# An antibody Fv against the bacterial UPF0235 protein GGD90_000738

The target was UPF0235 protein GGD90_000738: MAEWLDAVAGGCLLTLHIQPGAKKSEVVGVHGDALKIRLAAPPVDGRANEALIAFLATRLGLPKSALTLKSGQSSRRKRIEVSGAPADAESRLLGG

The starting Fv, numbered sequentially along each chain, was: VH: QVQLQESGPGLVKPSETLSLTCTVSGGSISRALWTWIRQPPGKGLEWIGYILRSEYPNYNPSLKSRVTISVDTSKSQFSLKLSSVTAADTAVYYCATYEFRGLSPESLTVVWGHGTTVTVSS VL: DIQMTQSPSSVSASVGDRVTITCRASQGINNYLAWYQQKPGKAPKLLIYAASSLQSGVPSRFSGSGSGTDFTLTISSLQPEDFATYYCQQLFLSPLTFGQGTKVEIK

Folding the sequences together gives this model.
Amino acid sequence: MAEWLDAVAGGCLLTLHIQPGAKKSEVVGVHGDALKIRLAAPPVDGRANEALIAFLATRLGLPKSALTLKSGQSSRRKRIEVSGAPADAESRLLGG
Amino acid sequence: QVQLQESGPGLVKPSETLSLTCTVSGGSISRALWTWIRQPPGKGLEWIGYILRSEYPNYNPSLKSRVTISVDTSKSQFSLKLSSVTAADTAVYYCATYEFRGLSPESLTVVWGHGTTVTVSS
Amino acid sequence: DIQMTQSPSSVSASVGDRVTITCRASQGINNYLAWYQQKPGKAPKLLIYAASSLQSGVPSRFSGSGSGTDFTLTISSLQPEDFATYYCQQLFLSPLTFGQGTKVEIK
């Protein structure tokens, strides 16, 4: 599994590097031990975090309630726990 | 092939902090869930919590305010601290590793330590 | 929290008997279920993972079945060494709860 994805009971933990203020949301690629995501949202705490969760939920085919921000509320480096992560979560996030 | 051994004081006084260490041998600390589980005398197993990558703990809500789990990857050790103990915390304490090598339960590997008895008594 | 309820609490059976232990989850856990055997004074030993996968080195008389909320551990022909307490554990959602245990006694 990629360094930015850890299996946990019933799901996974994602390690992300977020760049807000983009024109559209997209996965950029590996950035150190994180997955870099450009996000179409202003760099305002609640809005960026909500946009990130919505983006990931869509890519993973999950409801937003399956994703929980575990760390990085006000940081570009974020950790998100995914309940019920699909077995192909890595390829869904990388490929699209 | 990974082996786990608990160590620490067997007797702890009420209101003090219970402190245990689990030493990992026969392998390296990996992307496992470094877990503590306990069993009061004559009773069932209770999951205490785990830590992932020394940074991401997950604790049983019933114990969360009193529990800290930490990892020293350089020493291949992880520890449990349980504060403000009472007689109800008397139990055999086990360390364990849960490792999923993929995003499916079929990828699971579990290893248990041997258990160490901790008695809370004045 | 997901509660795991085992049934029966205890069973007394003869060598050669078929023993069935059930475990019910308070909500769906897919196949994220493990079964353990514990003998007095020893750490639990993993028997079954992913509800039905037999751990290496475990005798084939042990089998697991079920998914979702209802799970079964079966010992097809009870042996004297099977005297133990058996626990299920869900591995789907923290806290990773155990069932209360089923004590199997050999007559």
């Amino acid at each position: 599994m990629a360094e930015w994805l850890d299996a946990v009971a019933g799901g996974c933990l994602l390690t992300l590097h977020i760049q807000p203020g983009a024109k559209k949301s997209e996965v950029v690629g590996v950035h150190g031990d994180a997955l870099k995501i450009r996000l179409a949202a202003p760099p305002v705490d609640g809005r960026a975090n909500e946009a990130l969760i919505a983006f990931l939920a869509t890519r993973l085919g999950l409801p937003k309630s399956a994703l929980t921000l575990k760390s990085g509320q006000s940081s570009r480096r974020k950790r998100i726990e995914v309940s019920g992560a699909p077995a192909d979560a890595e390829s869904r996030l990388l490929g699209g | 092939q990974v082996q786990l051994q608990e160590s620490g004081p067997g007797l702890v006084k009420p209101s003090e902090t219970l402190s245990l260490t689990c030493t990992v041998s026969g392998g390296s600390i990996s992307r496992a869930l470094w877990t503590w589980i306990r069993q009061p005398p004559g009773k069932g197993l209770e999951w205490i919590g785990y830590i992932l990558r020394s940074e991401y703990p997950n604790y049983n809500p019933s114990l969360k305010s009193r529990v800290t789990i930490s990892v020293d990857t350089s020493k291949s050790q992880f520890s449990l601290k349980l504060s403000s103990v009472t007689a109800a915390d008397t139990a055999v304490y086990y360390c364990a590793t849960y490792e999923f090598r993929g995003l499916s339960p079929e990828s699971l590997t579990v290893v248990w330590g041997h258990g160490t008895t901790v008695t809370v008594s004045s | 929290d997901i509660q795991m309820t085992q049934s029966p609490s205890s069973v007394s059976a003869s060598v050669g008997d078929r023993v069935t232990i059930t475990c019910r989850a308070s909500q769906g856990i897919n196949n994220y279920l493990a079964w353990y055997q514990q003998k007095p004074g020893k750490a639990p030993k993993l028997l079954i993972y992913a509800a039905s996968s037999l751990q290496s080195g475990v005798p084939s008389r042990f089998s697991g079945s079920g998914s979702g909320t209802d799970f079964t551990l079966t010992i097809s022909s009870l042996q004297p060494e099977d005297f133990a307490t058996y626990y299920c554990q869900q591995l789907f959602l923290s806290p990773l709860t155990f069932g209360q245990g089923t004590k199997v006694e050999i007559k």

All structures and binding outcomes here were computed, and none has been checked by experiment.

## The CDR3 loops and their neighbours

The first step combined VH Phe100Gly with VL Tyr32Pro and was predicted to be strongly affinity-reducing. VH Phe100 had rested against target Val8 and Ala9, and VL Tyr32 against target Gly10. Afterwards the Fv could not be placed reliably on the target. Losing both rings probably removed much of the support for this target loop, although glycine and proline could also have disturbed the CDR backbones. The starting design remained the reference.

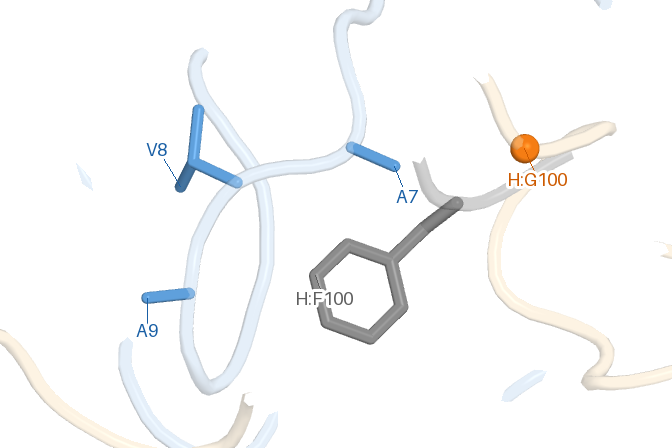
VH Phe100Gly, with the old side chain in gray, the new residue in orange, and target Ala7, Val8 and Ala9 in blue. Dashes in these pictures mark polar contacts in a single prediction; the discussion ignores those that don't recur across predictions.

VH Pro57Thr with VL Leu93Lys amounted to a predicted improvement, and the pair became the reference. Neither position held a steady target contact before or after. Elsewhere, VH Leu103 came to lie against target Pro86, and VL Phe92 against target Gly10. The benefit may have come from how the loops settled, but this step could not apportion it between the replacements.

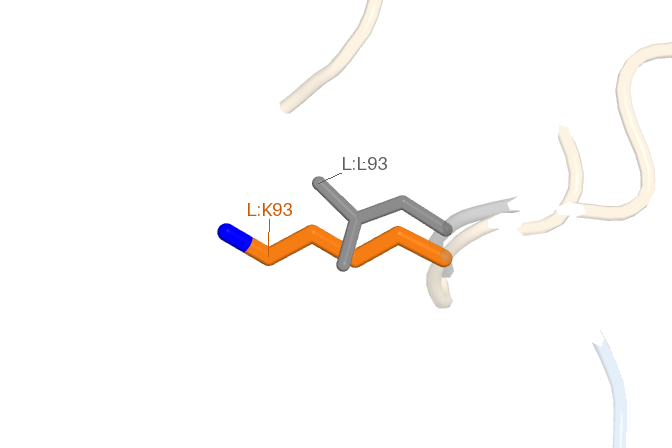
VL Leu93Lys, with no target residue near enough to be drawn.

## VH CDR1 and CDR2

Once VH Leu33Thr and VL Ser94Thr were introduced, the modelled Fv bound about as tightly as the reference, which was kept. Threonine at VH 33 met target Val8 as leucine had, and neither residue at VL 94 engaged the target consistently. VH Arg53 lost a salt bridge to target Glu3, and VL Phe92 lost its contact with target Gly10.

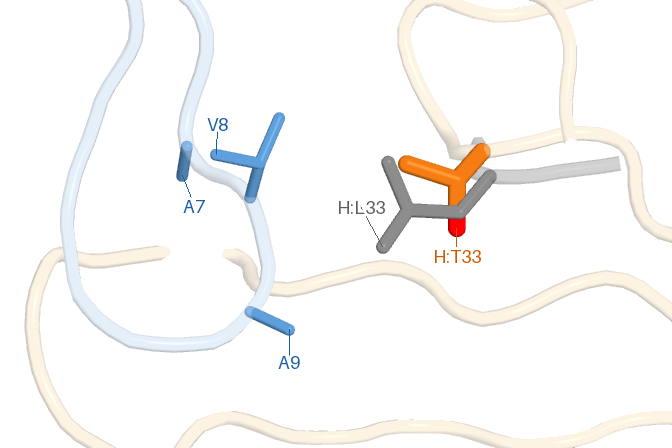
VH Leu33Thr beside target Ala7, Val8 and Ala9.

For VH Leu33Thr alone, predicted affinity went up, and the replacement was carried forward. The contact with target Val8 persisted, while new hydrogen bonds involving backbone joined VH Arg31 to target Glu3, VL Phe92 to target Ser83, and VL Ser94 to target Glu81. VH Arg53 gave up its bonds to target Glu3 and its packing against Asp6. The shorter side chain may have let VL settle against the target strand. By comparison, VL Ser94Thr appeared to have cancelled this benefit in the preceding step.

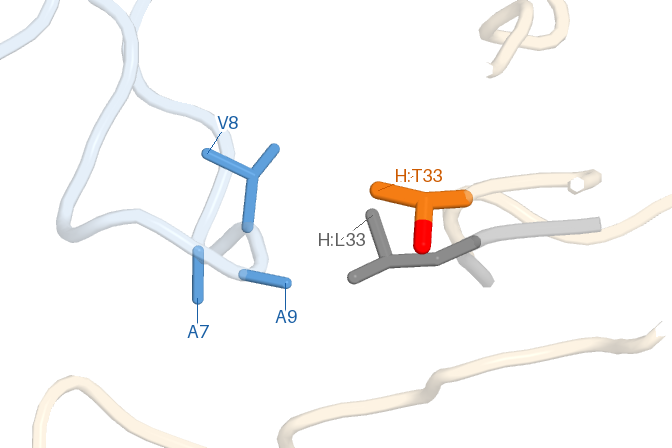
VH Leu33Thr as a single replacement, with target Ala7, Val8 and Ala9.

According to the prediction, VH Thr33Trp with VH Tyr50Ala would make binding much weaker, so neither was kept. The tryptophan still reached target Val8 and hydrogen-bonded to the Ala7 backbone, while alanine lost the tyrosine's glancing contacts with target Val8, Ala9 and Glu81. The Fv shifted: VH Arg53 regained target Glu3 and Asp6, but VH Tyr56 stopped packing against target Arg79 and VH Asn58 lost its bond to target Lys70. Added bulk at one site, a cavity at the other, or both could have been responsible.

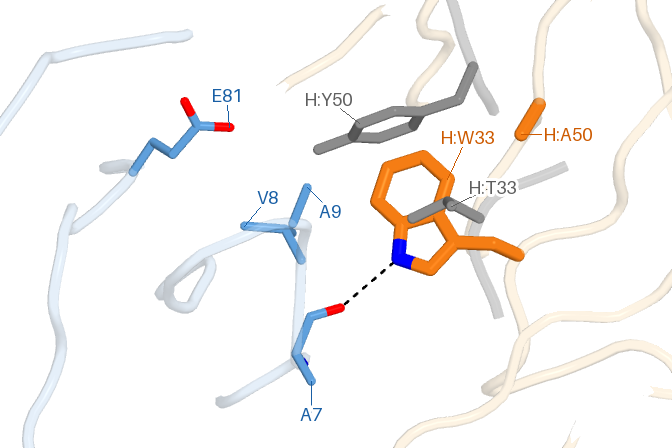
VH Thr33Trp and VH Tyr50Ala near target Ala7, Val8, Ala9 and Glu81.

VH Tyr50Pro was classed as affinity-reducing in the model, and the reference stood. Tyrosine had only grazed the target, and proline made no lasting contact. Although VH Tyr56 gained a hydrogen bond to target Glu81, VL Phe92 and VL Ser94 lost theirs to target Ser83 and Glu81. The ring may have buttressed the neighbouring VL loop, or proline may have distorted its own strand.

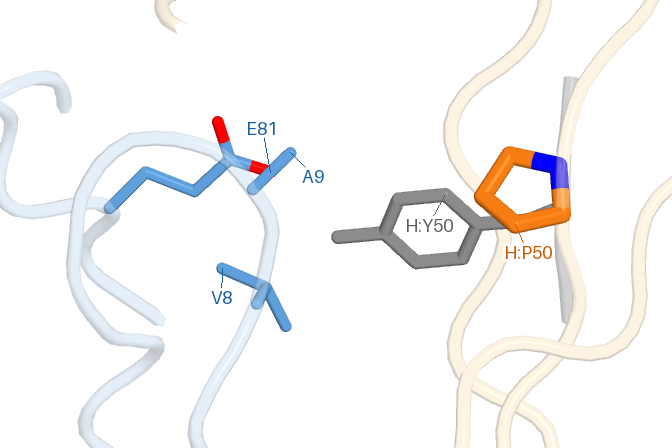
VH Tyr50Pro with target Val8, Ala9 and Glu81.

## The aromatic and aliphatic contacts

VH Tyr56Trp with VH Phe100Ile was a large predicted setback and was dropped. VH Tyr56 had lain across target Leu13, Lys70 and Arg79, whereas tryptophan sat against Thr15, Arg77 and Arg79. Isoleucine at VH 100 still covered target Ala7 to Ala9, but VL Leu96 lost target Ala9, and VH Arg31 lost its bonds to the backbone of target Met1 and Glu3. The larger ring perhaps fitted the tyrosine's site poorly, though the branched isoleucine could equally have contributed.

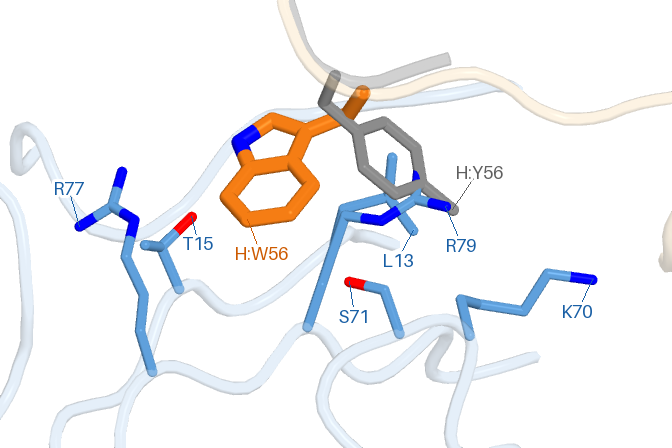
VH Tyr56Trp among target Leu13, Thr15, Lys70, Arg77 and Arg79.

With VH Leu103Tyr in place, the Fv became a weaker binder in the prediction, leaving the reference unchanged. Leucine had nestled among target Ala7, Pro86 and Ala87. Tyrosine gave up Pro86 and extended to target Leu5, Cys12 and Ala89, while VH Arg31 lost its bond to target Glu3. The wider reach did not help, possibly because this largely nonpolar patch accommodated a rigid ring and its hydroxyl less comfortably.

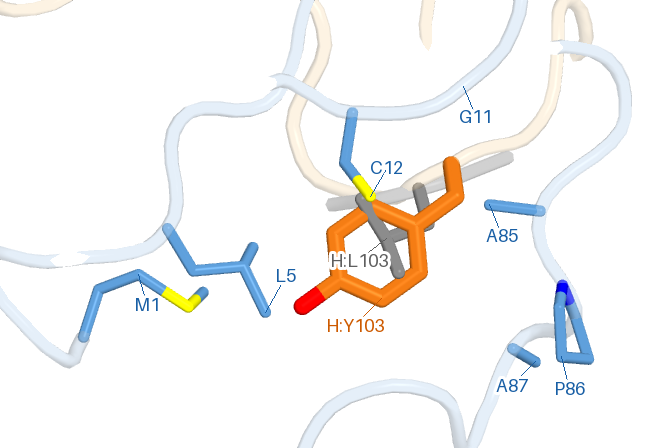
VH Leu103Tyr near target Leu5, Cys12, Pro86 and Ala87.

Predicted affinity for VH Phe100Tyr stayed about the same, and phenylalanine was retained. Both rings lay along target Ala7, Val8 and Ala9, and no other contacts changed. The shared ring apparently did the work, with the hydroxyl tolerated but finding no partner on the target.

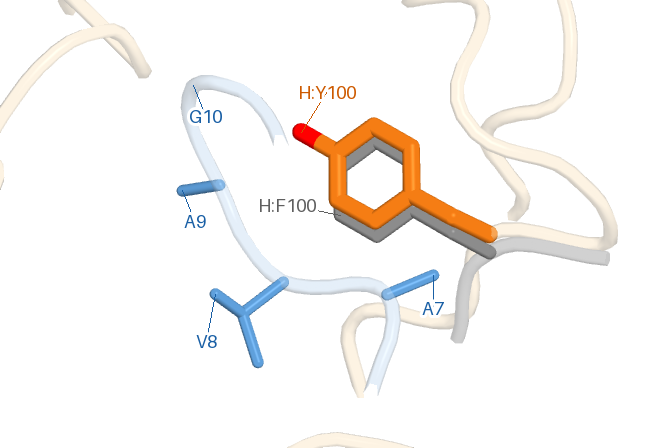
VH Phe100Tyr alongside target Ala7 through Gly10.

On the next prediction, VH Thr33Ser with VL Phe92Ser would leave binding little different, and the reference stayed. VH Ser33 only brushed target Val8. VL Phe92 had leaned on target Ser83 and Gly84, with a backbone hydrogen bond to Ser83, whereas serine merely skimmed target Ala9 and Gly10. Bonds from VH Asn58 to target Lys70 and VL Ser94 to target Glu81 also went, while VH Arg31 gained packing against target Glu3. The contacts did not explain why these losses cost so little.

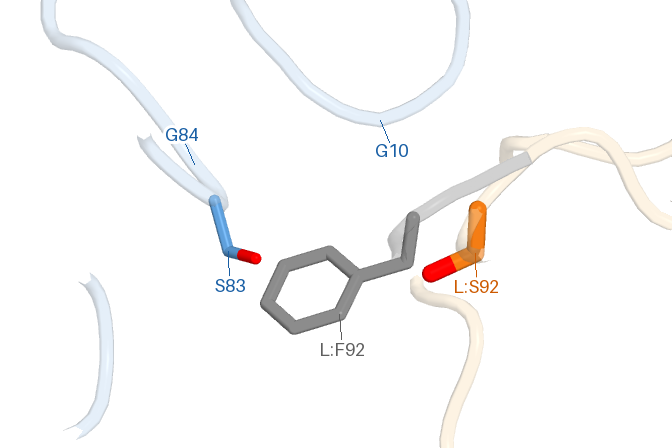
VL Phe92Ser with target Gly10, Ser83 and Gly84.

VH Leu103Arg was computed to be strongly affinity-reducing and was not kept. In place of leucine's fit against target Ala7, Pro86 and Ala87, arginine managed only a faint touch on Ala87. VH Thr33 lost target Val8 and VH Arg31 lost part of its hold on the target's N-terminus, and new salt bridges from VH CDR2 did not compensate. Together with the tyrosine result, this suggested a patch suited to a nonpolar side chain of moderate size.

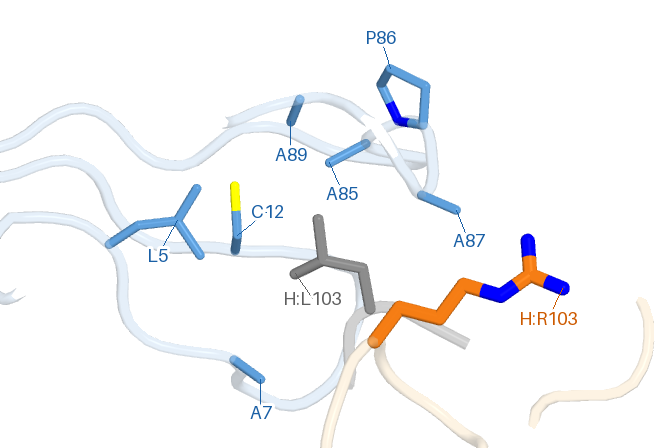
VH Leu103Arg near target Leu5, Ala7, Cys12, Pro86 and Ala87.

## The target's sheet and N-terminus

VH Tyr56His with VL Lys93Ile came out as a predicted setback, and the reference held. Histidine kept target Leu13 and Arg79 but no longer reached Lys70. VL Lys93 had made fleeting contacts with target Gly10, Ser65, Thr68, Glu81 and Ser83, of which isoleucine retained only Ser83. Next door, VL Ser94 lost its hydrogen bonds to target Glu81. Either the smaller ring or the loss of the lysine could have mattered.

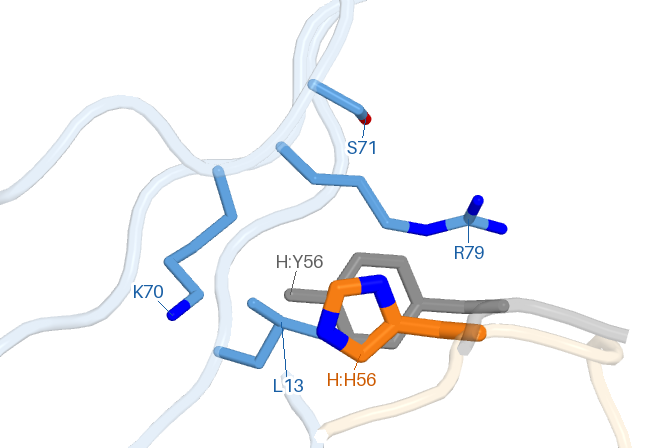
VH Tyr56His with target Leu13, Lys70, Ser71 and Arg79.

Once VH Arg31Lys was introduced, the Fv was expected to bind more weakly, so arginine stayed. It had hydrogen-bonded to the backbone of target Met1, Ala2, Glu3 and Leu5 while forming a salt bridge with Asp6. Lysine preserved the salt bridge but lost Met1 and Glu3. Charge alone seemed insufficient, probably because a broad guanidinium group can span backbone carbonyls that a compact amino group cannot reach together.

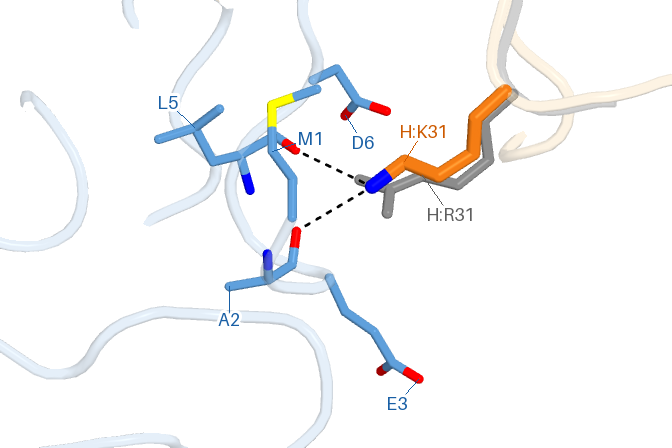
VH Arg31Lys with target Met1, Ala2, Glu3, Leu5 and Asp6.

## The VL side of the interface

Predicted affinity for VL Tyr32Ser went down, and the tyrosine was kept. In the reference its ring rested on target Gly84, whereas serine had no consistent contact, and the backbone hydrogen bond between VL Ser94 and target Glu81 disappeared. Glycine leaves the backbone exposed to a flat ring, and serine was presumably too short to cover it.

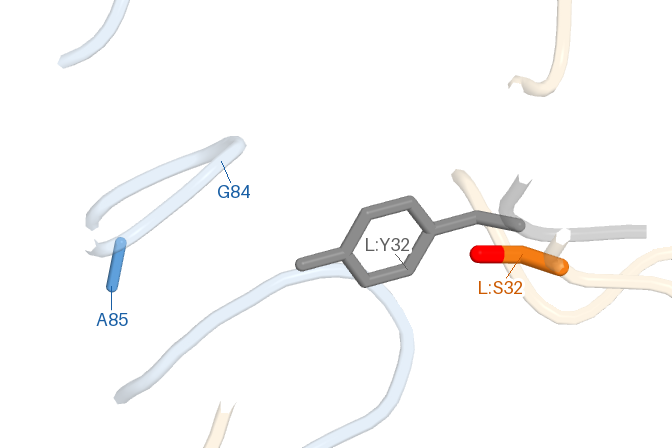
VL Tyr32Ser beside target Gly84 and Ala85.

VH Ala32Ser with VL Leu96Tyr was classed as affinity-enhancing by the prediction, and both entered the reference. VH 32 had no stable target contact in either form. VL Tyr96 preserved leucine's packing against target Ala9 and added hydrogen bonds to the Ala9 backbone and to target Glu81. A ring tipped with a hydroxyl plausibly suited this mixed nonpolar and polar site, although neither replacement was tested alone.

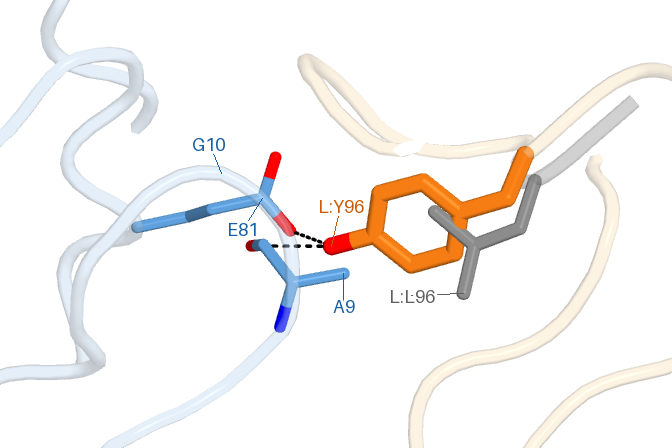
VL Leu96Tyr with target Ala9, Gly10 and Glu81.

As modelled, VL Lys93Leu, a return to the starting residue, would make binding weaker, and lysine was retained. It had lightly touched target Ser65, Thr68, Glu81 and Ser83, while leucine grazed only Ser83. VH Tyr50 gained contact with target Val8, but VL Ser94 lost hydrogen bonds to target Lys70 and Glu81, and VL Tyr32 lost its bond to the backbone of target Gly10. Lysine thus seemed to help indirectly, perhaps by positioning the loop over a polar surface.

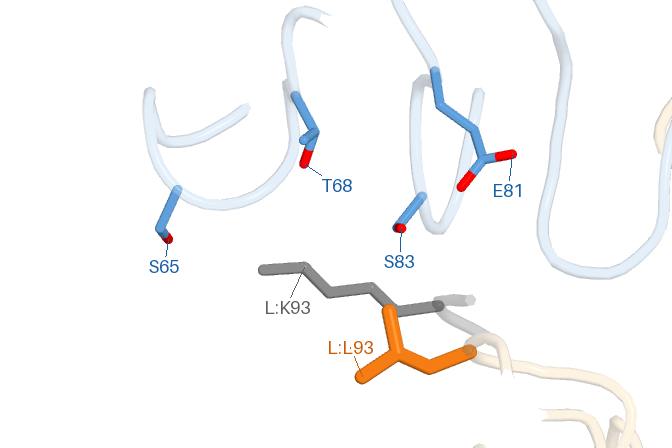
VL Lys93Leu near target Ser65, Thr68, Glu81 and Ser83.

## The whole interface

The best design carried VH Ala32Ser, Leu33Thr and Pro57Thr, together with VL Leu93Lys and Leu96Tyr. Its interface was modelled with confidence, and its predicted binding was far better than that of the starting Fv.

Its sequence was: VH: QVQLQESGPGLVKPSETLSLTCTVSGGSISRSTWTWIRQPPGKGLEWIGYILRSEYTNYNPSLKSRVTISVDTSKSQFSLKLSSVTAADTAVYYCATYEFRGLSPESLTVVWGHGTTVTVSS VL: DIQMTQSPSSVSASVGDRVTITCRASQGINNYLAWYQQKPGKAPKLLIYAASSLQSGVPSRFSGSGSGTDFTLTISSLQPEDFATYYCQQLFKSPYTFGQGTKVEIK

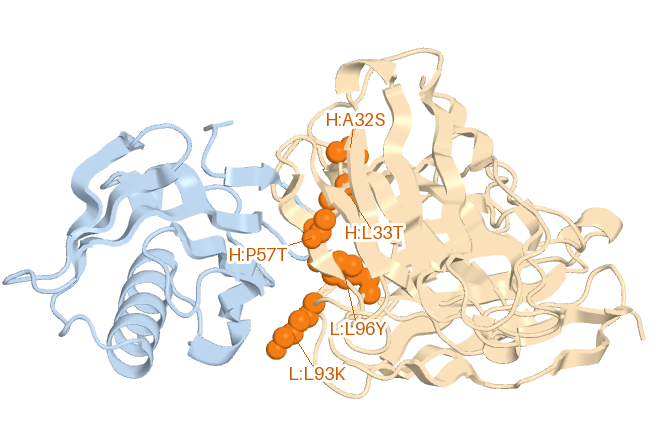
The final complex, with the target in pale blue, the Fv in pale orange, and side chains that differ from the start as orange spheres.

The predictions favored a binder that enclosed target Ala7 to Gly10 while holding the N-terminus and the nearby sheet. Around the loop, that meant an aromatic ring at VH 100, either phenylalanine or tyrosine, and a small threonine at VH 33. Tyrosine at VL 32 covered target Gly10 and Gly84, and tyrosine at VL 96, introduced alongside VH Ser32, linked target Ala9 to Glu81.

At the target's N-terminus, the models preferred arginine at VH 31 for both the backbone and Asp6, and leucine at VH 103 for the nonpolar patch around target Ala7 and Ala87. On the sheet, they favored VH Tyr56 across target Leu13, Lys70 and Arg79, with VH Asn58 and VL Ser94 hydrogen-bonding to target Lys70 and Glu81, and lysine beside them at VL 93.

On these predictions, the single replacements to avoid were tyrosine or arginine at VH 103, lysine at VH 31, proline at VH 50, serine at VL 32 and leucine at VL 93. Tryptophan at VH 33 or VH 56 and nonaromatic residues at VH 100 also fared badly, but were seen only in pairs.